Engineer: What surface of the target does this minibinder cover?

Analyst: The target is a nuclear transport factor 2 family protein, and the binder lies across an acidic loop and neighbouring helices with exposed hydrophobic side chains. All structures and changes in binding here come from computation, not measurement.

Engineer: The target sequence is: MSGKEPDPTDFSAVNTLLAAIEKGDMDEVRRCFAPDALTWHNFDEIEQDVHAMAAMLGHLCALSTSRSYEDRRITTVGSQAFLQYTLTAVLHSGGRFRMPAMMRLEVDSDGLVARIEEYFDSRVLDSLAEVS

The 70-residue starting binder is: SKREALERLARAIAAEFPAVERSIAALLDKIVERGESLPEALRKFRILFIQFGTLPSPLAQEELDRAASQ

In silico complex, binder last:
């Protein structure tokens, strides 16, 4: 094993993912994830696959004219990233969506997101229920 | 029973929205495992449906809205 250095972890997929969500590009969102990636939220504590995650994000994008990940702060430890932000959106209904949040991400050796654990107050989602 | 009511609701919504079926099943399993109260369980289902943009029947929606207001 001598002479072998670990490759540095590439977190560029994190920034690509956030930009893809801001653009509403769900194909690009899907490409940021490992095929078996899982997402998890503090308020229900279930694991959901990329299909479910893309459907939930796609719904937010369909309800909104713009989205912005504001006030980003990132700290990396090994293959993990801890990201703080506020996701804002202007809704087609004229309402505003504002979600201060934190996530822990795991990135695999191919540079793909393998896991997201996201924490936010689920009450912010009530503003999305009023649009139908 | 409360458990039977939740299972019927979960199955009816999963039949309408296959893309959410696994998430609904996972949530029901977690609720049962933890012995959560009916109002708390309905609140969590409501949040999940909001995230997917699914609309259950009007009667189920009224029940979910009532649970969310507790």
């Amino acid at each position: 094993m001598s002479g072998k250095e670990p490759d540095p972890t590439d977190f560029s997929a994190v920034n690509t993912l956030l930009a893809a969500i801001e653009k509403g590009d769900m194909d690009e969102v899907r490409r940021c994830f490992a095929p078996d990636a899982l997402t998890w939220h503090n308020f229900d504590e279930i694991e959901q696959d990329v299909h479910a995650m893309a459907a939930m994000l796609g719904h937010l994008c369909a309800l909104s004219t713009s989205r912005s990940y504001e006030d980003r702060r990132i700290t990396t430890v090994g293959s993990q990233a801890f990201l703080q932000y506020t996701l804002t959106a202007v809704l087609h209904s004229g309402g505003r969506f504002r979600m201060p949040a934190m996530m822990r991400l795991e990135v695999d050796s191919d540079g793909l997101v393998a896991r997201i654990e996201e924490y936010f107050d689920s009450r912010v989602l009530d503003s999305l229920a009023e649009v139908s | 029973s409360k458990r039977e009511a939740l299972e019927r609701l979960a199955r009816a919504i999963a039949a309408e929205f296959p893309a959410v079926e696994r998430s609904i099943a996972a949530l029901l399993d977690k609720i049962v495992e933890r012995g959560e109260s009916l109002p708390e369980a309905l609140r969590k289902f409501r949040i999940l449906f909001i995230q997917f943009g699914t609309l259950p029947s009007p009667l189920a929606q009224e029940e979910l809205d009532r649970a969310a207001s507790q």

The first candidate is R46A/G53M, in helix 3 and the loop after it. How does it fare?

Analyst: It is predicted to be severely damaging. Binder R46 starts with a salt bridge to target D126, which alanine cannot make, and G53 grazes target H59. The candidate cannot be placed reliably on the target, so its contacts and the cause remain uncertain.

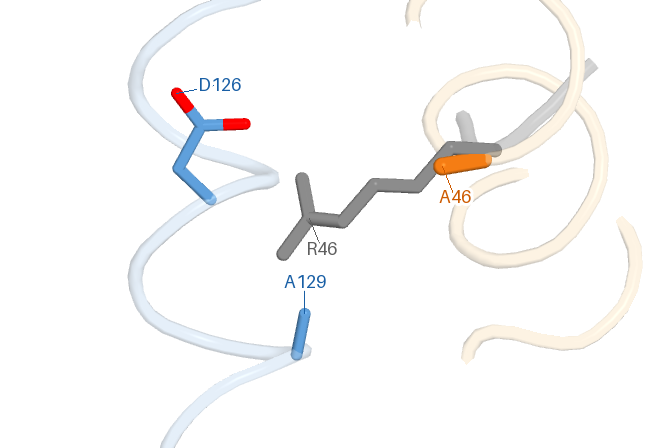
R46A is shown with target D126 and A129, the old side chain in gray, the new in orange and target residues in blue. Dashes in these pictures mark polar contacts in a single prediction; a bond that most other predictions lack is treated as absent in the text.

Engineer: What about K30N/L55Y, in helix 2 and a loop?

Analyst: The pair is predicted to be tolerated, without gain. Binder position 30 trades packing against target E45 for a hydrogen bond to its backbone. Y55 packs and hydrogen-bonds with target S132, which leucine hardly reaches. The starting design remains the current lead.

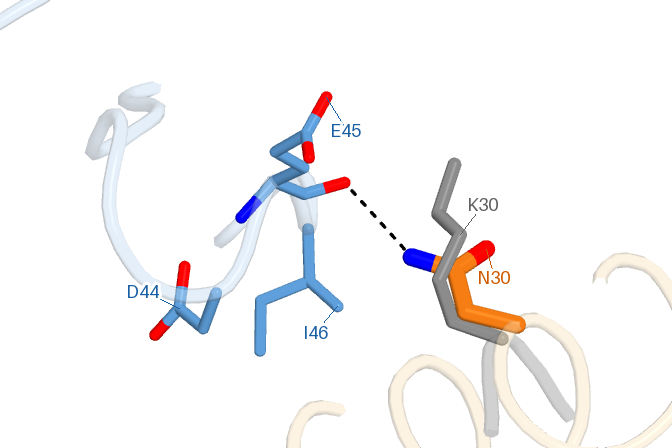
K30N is shown with target D44, E45 and I46.

Engineer: And A19L/S23F, both in helix 2?

Analyst: That is predicted to bind far worse. Binder S23 hydrogen-bonds to target Q48, whereas phenylalanine lies against target E47, Q48 and A52. L19 adds only a faint contact with target A55, and binder I50 loses target L128. Added bulk may be a poor exchange for the hydrogen bond.

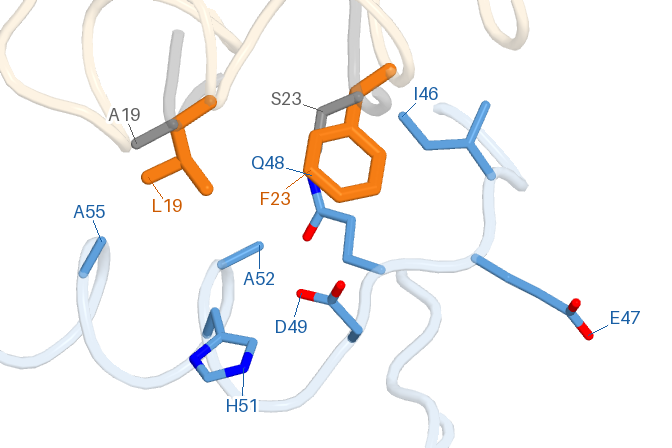
A19L/S23F is shown with target residues including E47, Q48, A52 and A55.

Engineer: How does I13V/E36D do, in helix 1 and a loop?

Analyst: It is predicted to bind better and becomes the current lead, so both substitutions carry forward. Each shortens a side chain that has no stable target contact before or after. Binder I47 gains packing against target L125, perhaps through a small shift in the fold, but neither substitution can be credited alone.

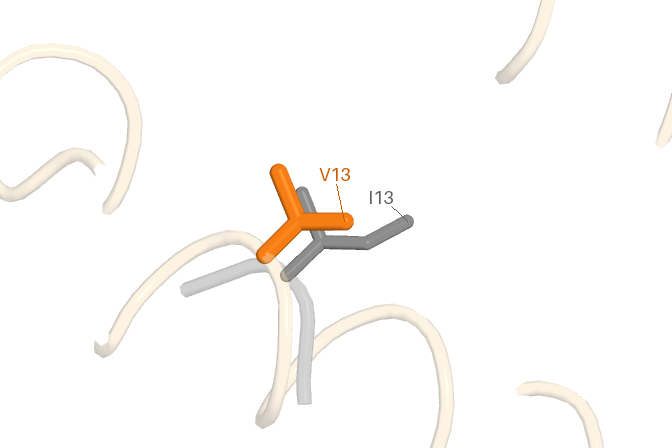
I13V is shown, with no target residue near enough to draw.

Engineer: On that background, what does I50V/G53S do?

Analyst: It is predicted to be damaging. Binder I50, in helix 3, rests on target L125, L128 and A129, and the shorter valine loses L125. Both new residues make backbone hydrogen bonds to target H59, apparently without compensating. Binder I47 also loses target S122, while binder R43 takes over from R46 in pairing with target D126.

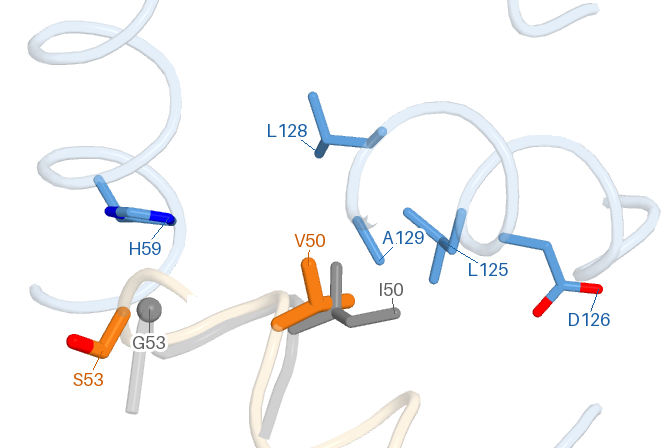
I50V/G53S is shown with target H59, L125, L128 and A129.

Engineer: What happens with A14G/R22K, in helices 1 and 2?

Analyst: Predicted binding is about the same, so the current lead stays. Lysine preserves the salt bridge from binder position 22 to target D49, suggesting that either positive side chain serves. Binder position 14 has no lasting target contact in either form.

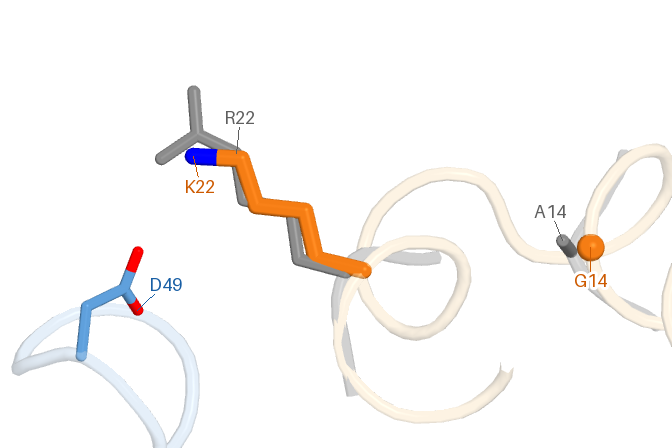
A14G/R22K is shown with target D49.

Engineer: And R46K/I50E, both in helix 3?

Analyst: This candidate is predicted to bind worse. Binder K46 keeps the salt bridge to target D126, but E50 brings a negative charge near that same aspartate and loses target L125 and L128. Repulsion and poorer hydrophobic cover probably outweigh its new backbone hydrogen bond to target H59.

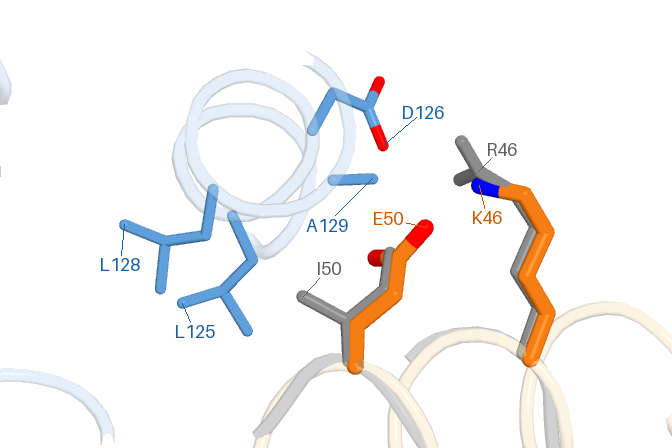
R46K/I50E is shown with target L125, D126, L128 and A129.

Engineer: What comes of L27D/I50V?

Analyst: It is predicted to be highly damaging, and no trustworthy bound arrangement emerges. In the current lead, L27 in helix 2 covers target I46, while I50 covers target L125, L128 and A129. Aspartate plausibly suits neither that isoleucine nor its acidic loop. The earlier candidate containing I50V suffers less, though its partner substitution differs.

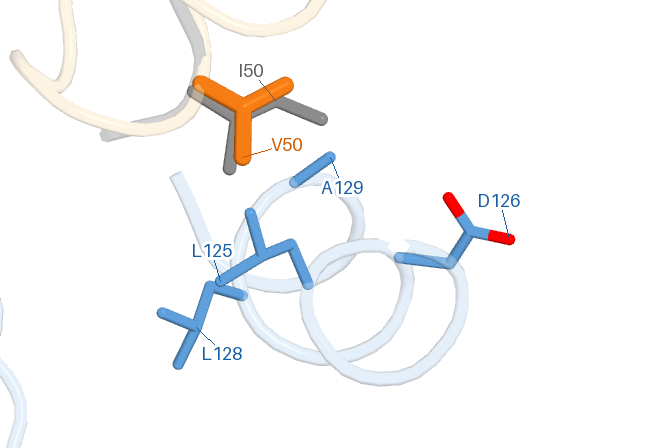
I50V is shown with target L125, D126, L128 and A129.

Engineer: How about K44V/I50W, in helix 3?

Analyst: Binding is predicted to be worse. Tryptophan keeps the isoleucine's partners, reaches target L63 and adds hydrogen bonds involving target H59 and L128. Binder V44 meets target D44, where lysine only brushes target F43. However, binder Q51 loses target F43 and binder I47 loses target S122, so the new contacts may come at their neighbours' expense.

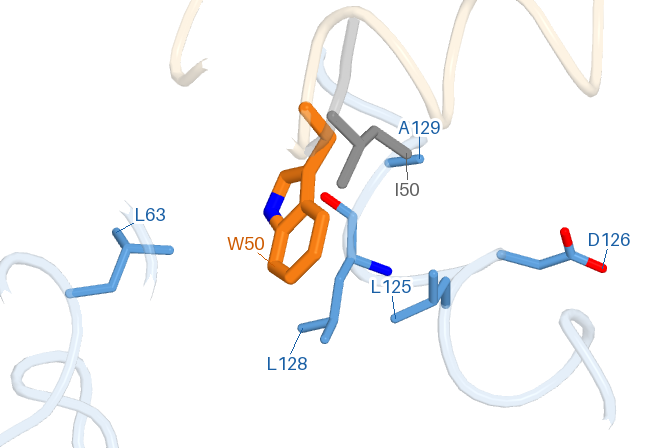
I50W is shown with target L63, L125, L128 and A129.

Engineer: What is the result for S23V/K44G?

Analyst: The pair is predicted to be damaging. Binder V23 touches target Q48 but has no hydroxyl to keep serine's hydrogen bond. G44 gives up a marginal contact with target F43 and may loosen helix 3, where binder I47 loses target L125. Either substitution could be responsible.

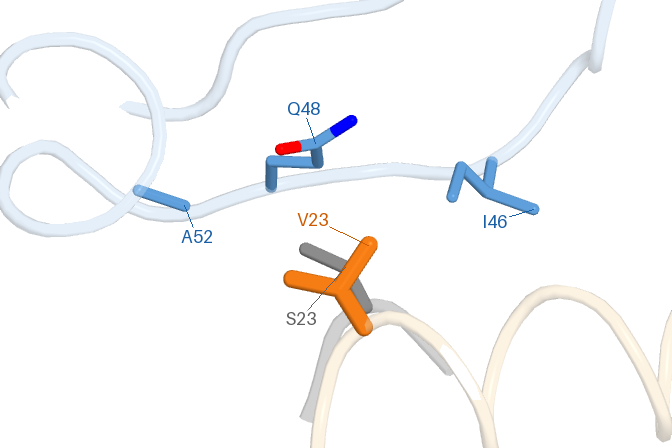
S23V is shown with target I46, Q48 and A52.

Engineer: And S23T/G53T?

Analyst: It is predicted to bind much worse. Despite its hydroxyl, binder T23 merely packs against target Q48, so the hydrogen bond disappears again. Binder T53 and T54 gain backbone hydrogen bonds to target H59. Serine's small size may matter, as may glycine's flexibility in the loop.

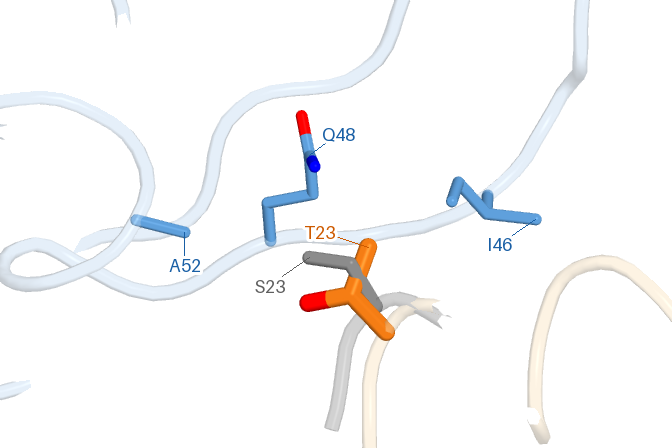
S23T is shown with target I46, Q48 and A52.

Engineer: Where does K30R/I47L land?

Analyst: It is predicted to be tolerated, leaving the current lead in place. Binder L47 covers target F43, S122 and L125, just as isoleucine does. R30 retains packing against target E45 and I46 and adds a hydrogen bond to the E45 backbone, with no evident benefit.

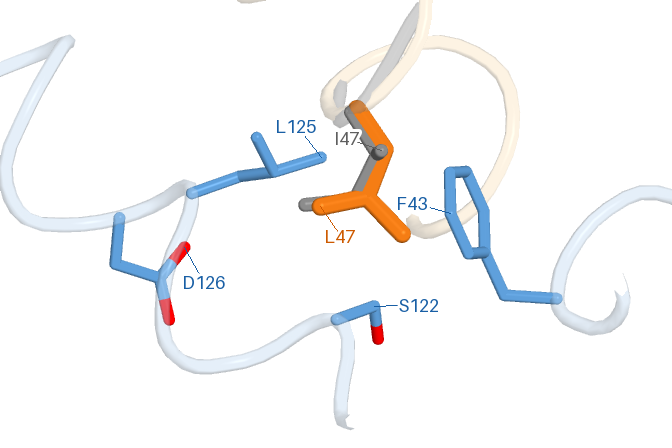
I47L is shown with target F43, S122 and L125.

Engineer: What about R34Q/I47M?

Analyst: Predicted binding hardly changes, and neither substitution is kept. Methionine reaches the same three target residues, so binder position 47 seems to accept several hydrophobic shapes. In helix 2, Q34 replaces the salt bridge to target E45 with a hydrogen bond, preserving a polar link.

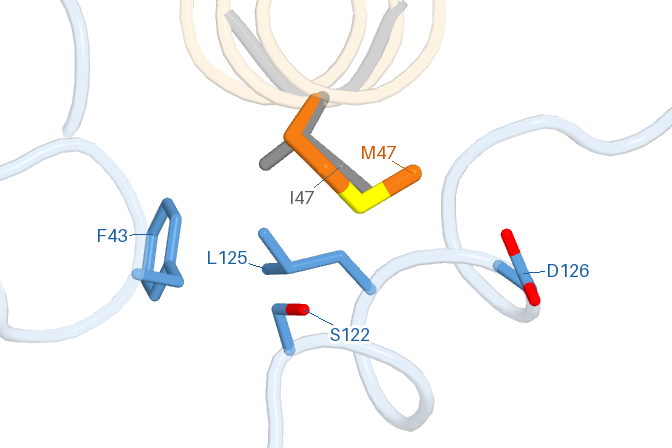
I47M is shown with target F43, S122 and L125.

Engineer: How does L27V/K44N compare?

Analyst: It is predicted to bind far worse. Binder V27 still touches target I46, and N44 now meets target D44. Yet helix 2 loses its salt bridge to target D49, its hydrogen bond to target Q48 and the packing of K30 against target E45. Leucine's longer reach may help seat that helix, though K44N could also disturb it.

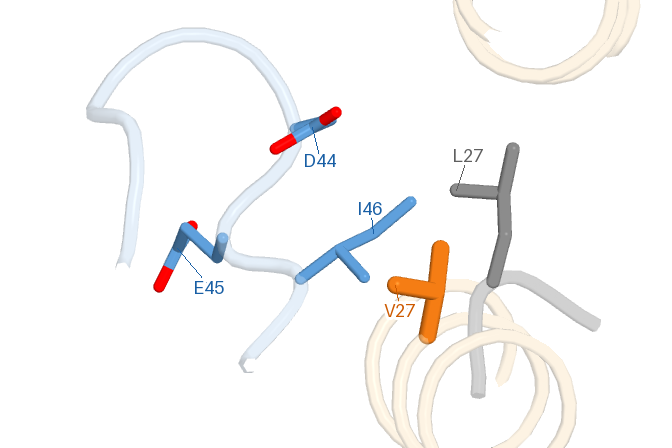
L27V is shown with target D44, E45 and I46.

Engineer: And K44Y/Q51E, in helix 3?

Analyst: That combination is predicted to be damaging. Binder E51 keeps glutamine's contacts with target F43, M56 and L125, but places a negative charge near target D44, which probably repels it. Y44, like lysine, only skims target F43. Binder R34 also loses its salt bridge to target E45.

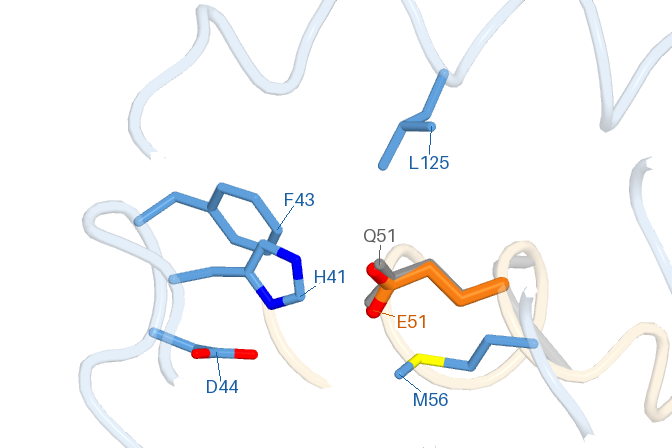
Q51E is shown with target F43, D44, M56 and L125.

Engineer: What does R34M/K44G do?

Analyst: Much worse binding is predicted. Neither new residue holds a target contact, so the salt bridge to target E45 goes with nothing polar replacing it, unlike with glutamine. Binder K30 loses target I46, and binder I47 loses target L125. Glycine within the helix may add to the cost.

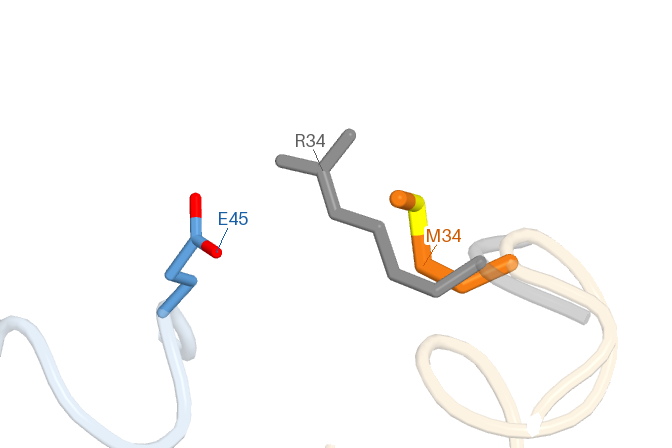
R34M is shown with target E45.

Engineer: How about F52I/G53L, where helix 3 meets the loop?

Analyst: This is predicted to bind worse. The ring of binder F52 lies on target A52, A55 and M56, whereas isoleucine scarcely reaches target M56 and H59. L53 stays as marginal to target H59 as glycine is. Lost packing on this helix is a likely explanation.

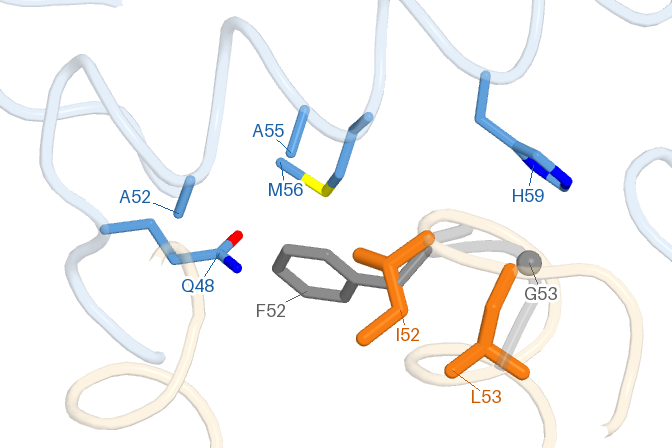
F52I/G53L is shown with target A52, A55, M56 and H59.

Engineer: And A12I/P56D, in helix 1 and the loop after helix 3?

Analyst: It is predicted to be strongly advantageous and becomes the current lead. Binder position 12 has no stable target contact either way, and D56 only grazes target H59, where proline makes no lasting contact. These contacts do not explain the gain. Changes in internal packing or loop shape are possibilities.

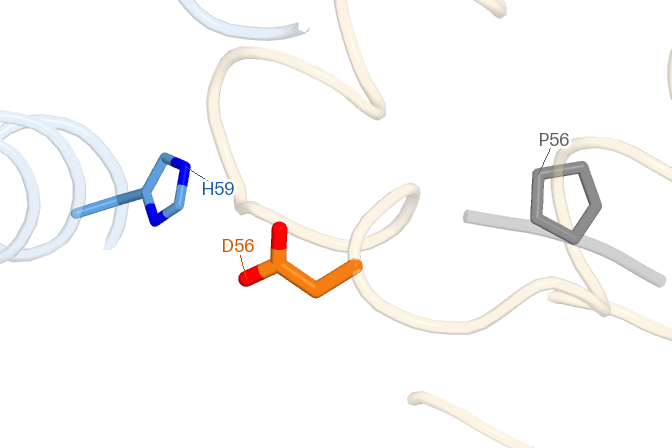
P56D is shown with target H59, the old binder overlaid on the new pose.

Engineer: Which design is best overall?

Analyst: The one carrying A12I/I13V/E36D/P56D, which is predicted to bind far better than the start and has a confidently modelled interface. Its sequence is: SKREALERLARIVAAEFPAVERSIAALLDKIVERGDSLPEALRKFRILFIQFGTLDSPLAQEELDRAASQ

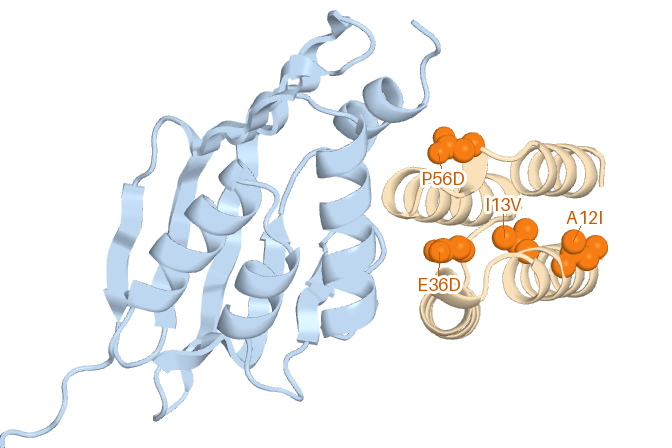
The final complex is shown with the target in pale blue, the binder in pale orange and side chains that differ from the start as orange spheres.

Engineer: What does this target want from a binder?

Analyst: The predictions favor two complementary faces. Along the target's acidic loop, helix 2 offers a positive residue at 22 for target D49, serine at 23 for target Q48, A26 and L27 against target I46, and side chains at 30 and 34 that engage target E45. Lysine, arginine or asparagine fits at 30, and arginine or glutamine at 34.

Helix 3 covers the hydrophobic patch. It favors isoleucine, leucine or methionine at 47 over target F43 and L125, isoleucine at 50 over target L125, L128 and A129, neutral glutamine at 51, and phenylalanine at 52 over target A52, A55 and M56. The salt bridge from binder R46 is absent from the final interface, so it appears dispensable.

The predictions disfavor acidic residues at binder positions 27, 50 and 51, larger residues at 23, and replacing K44 or G53, although paired substitutions leave individual blame uncertain. They favor preserving both contact faces while varying helix 1 and the loops around them.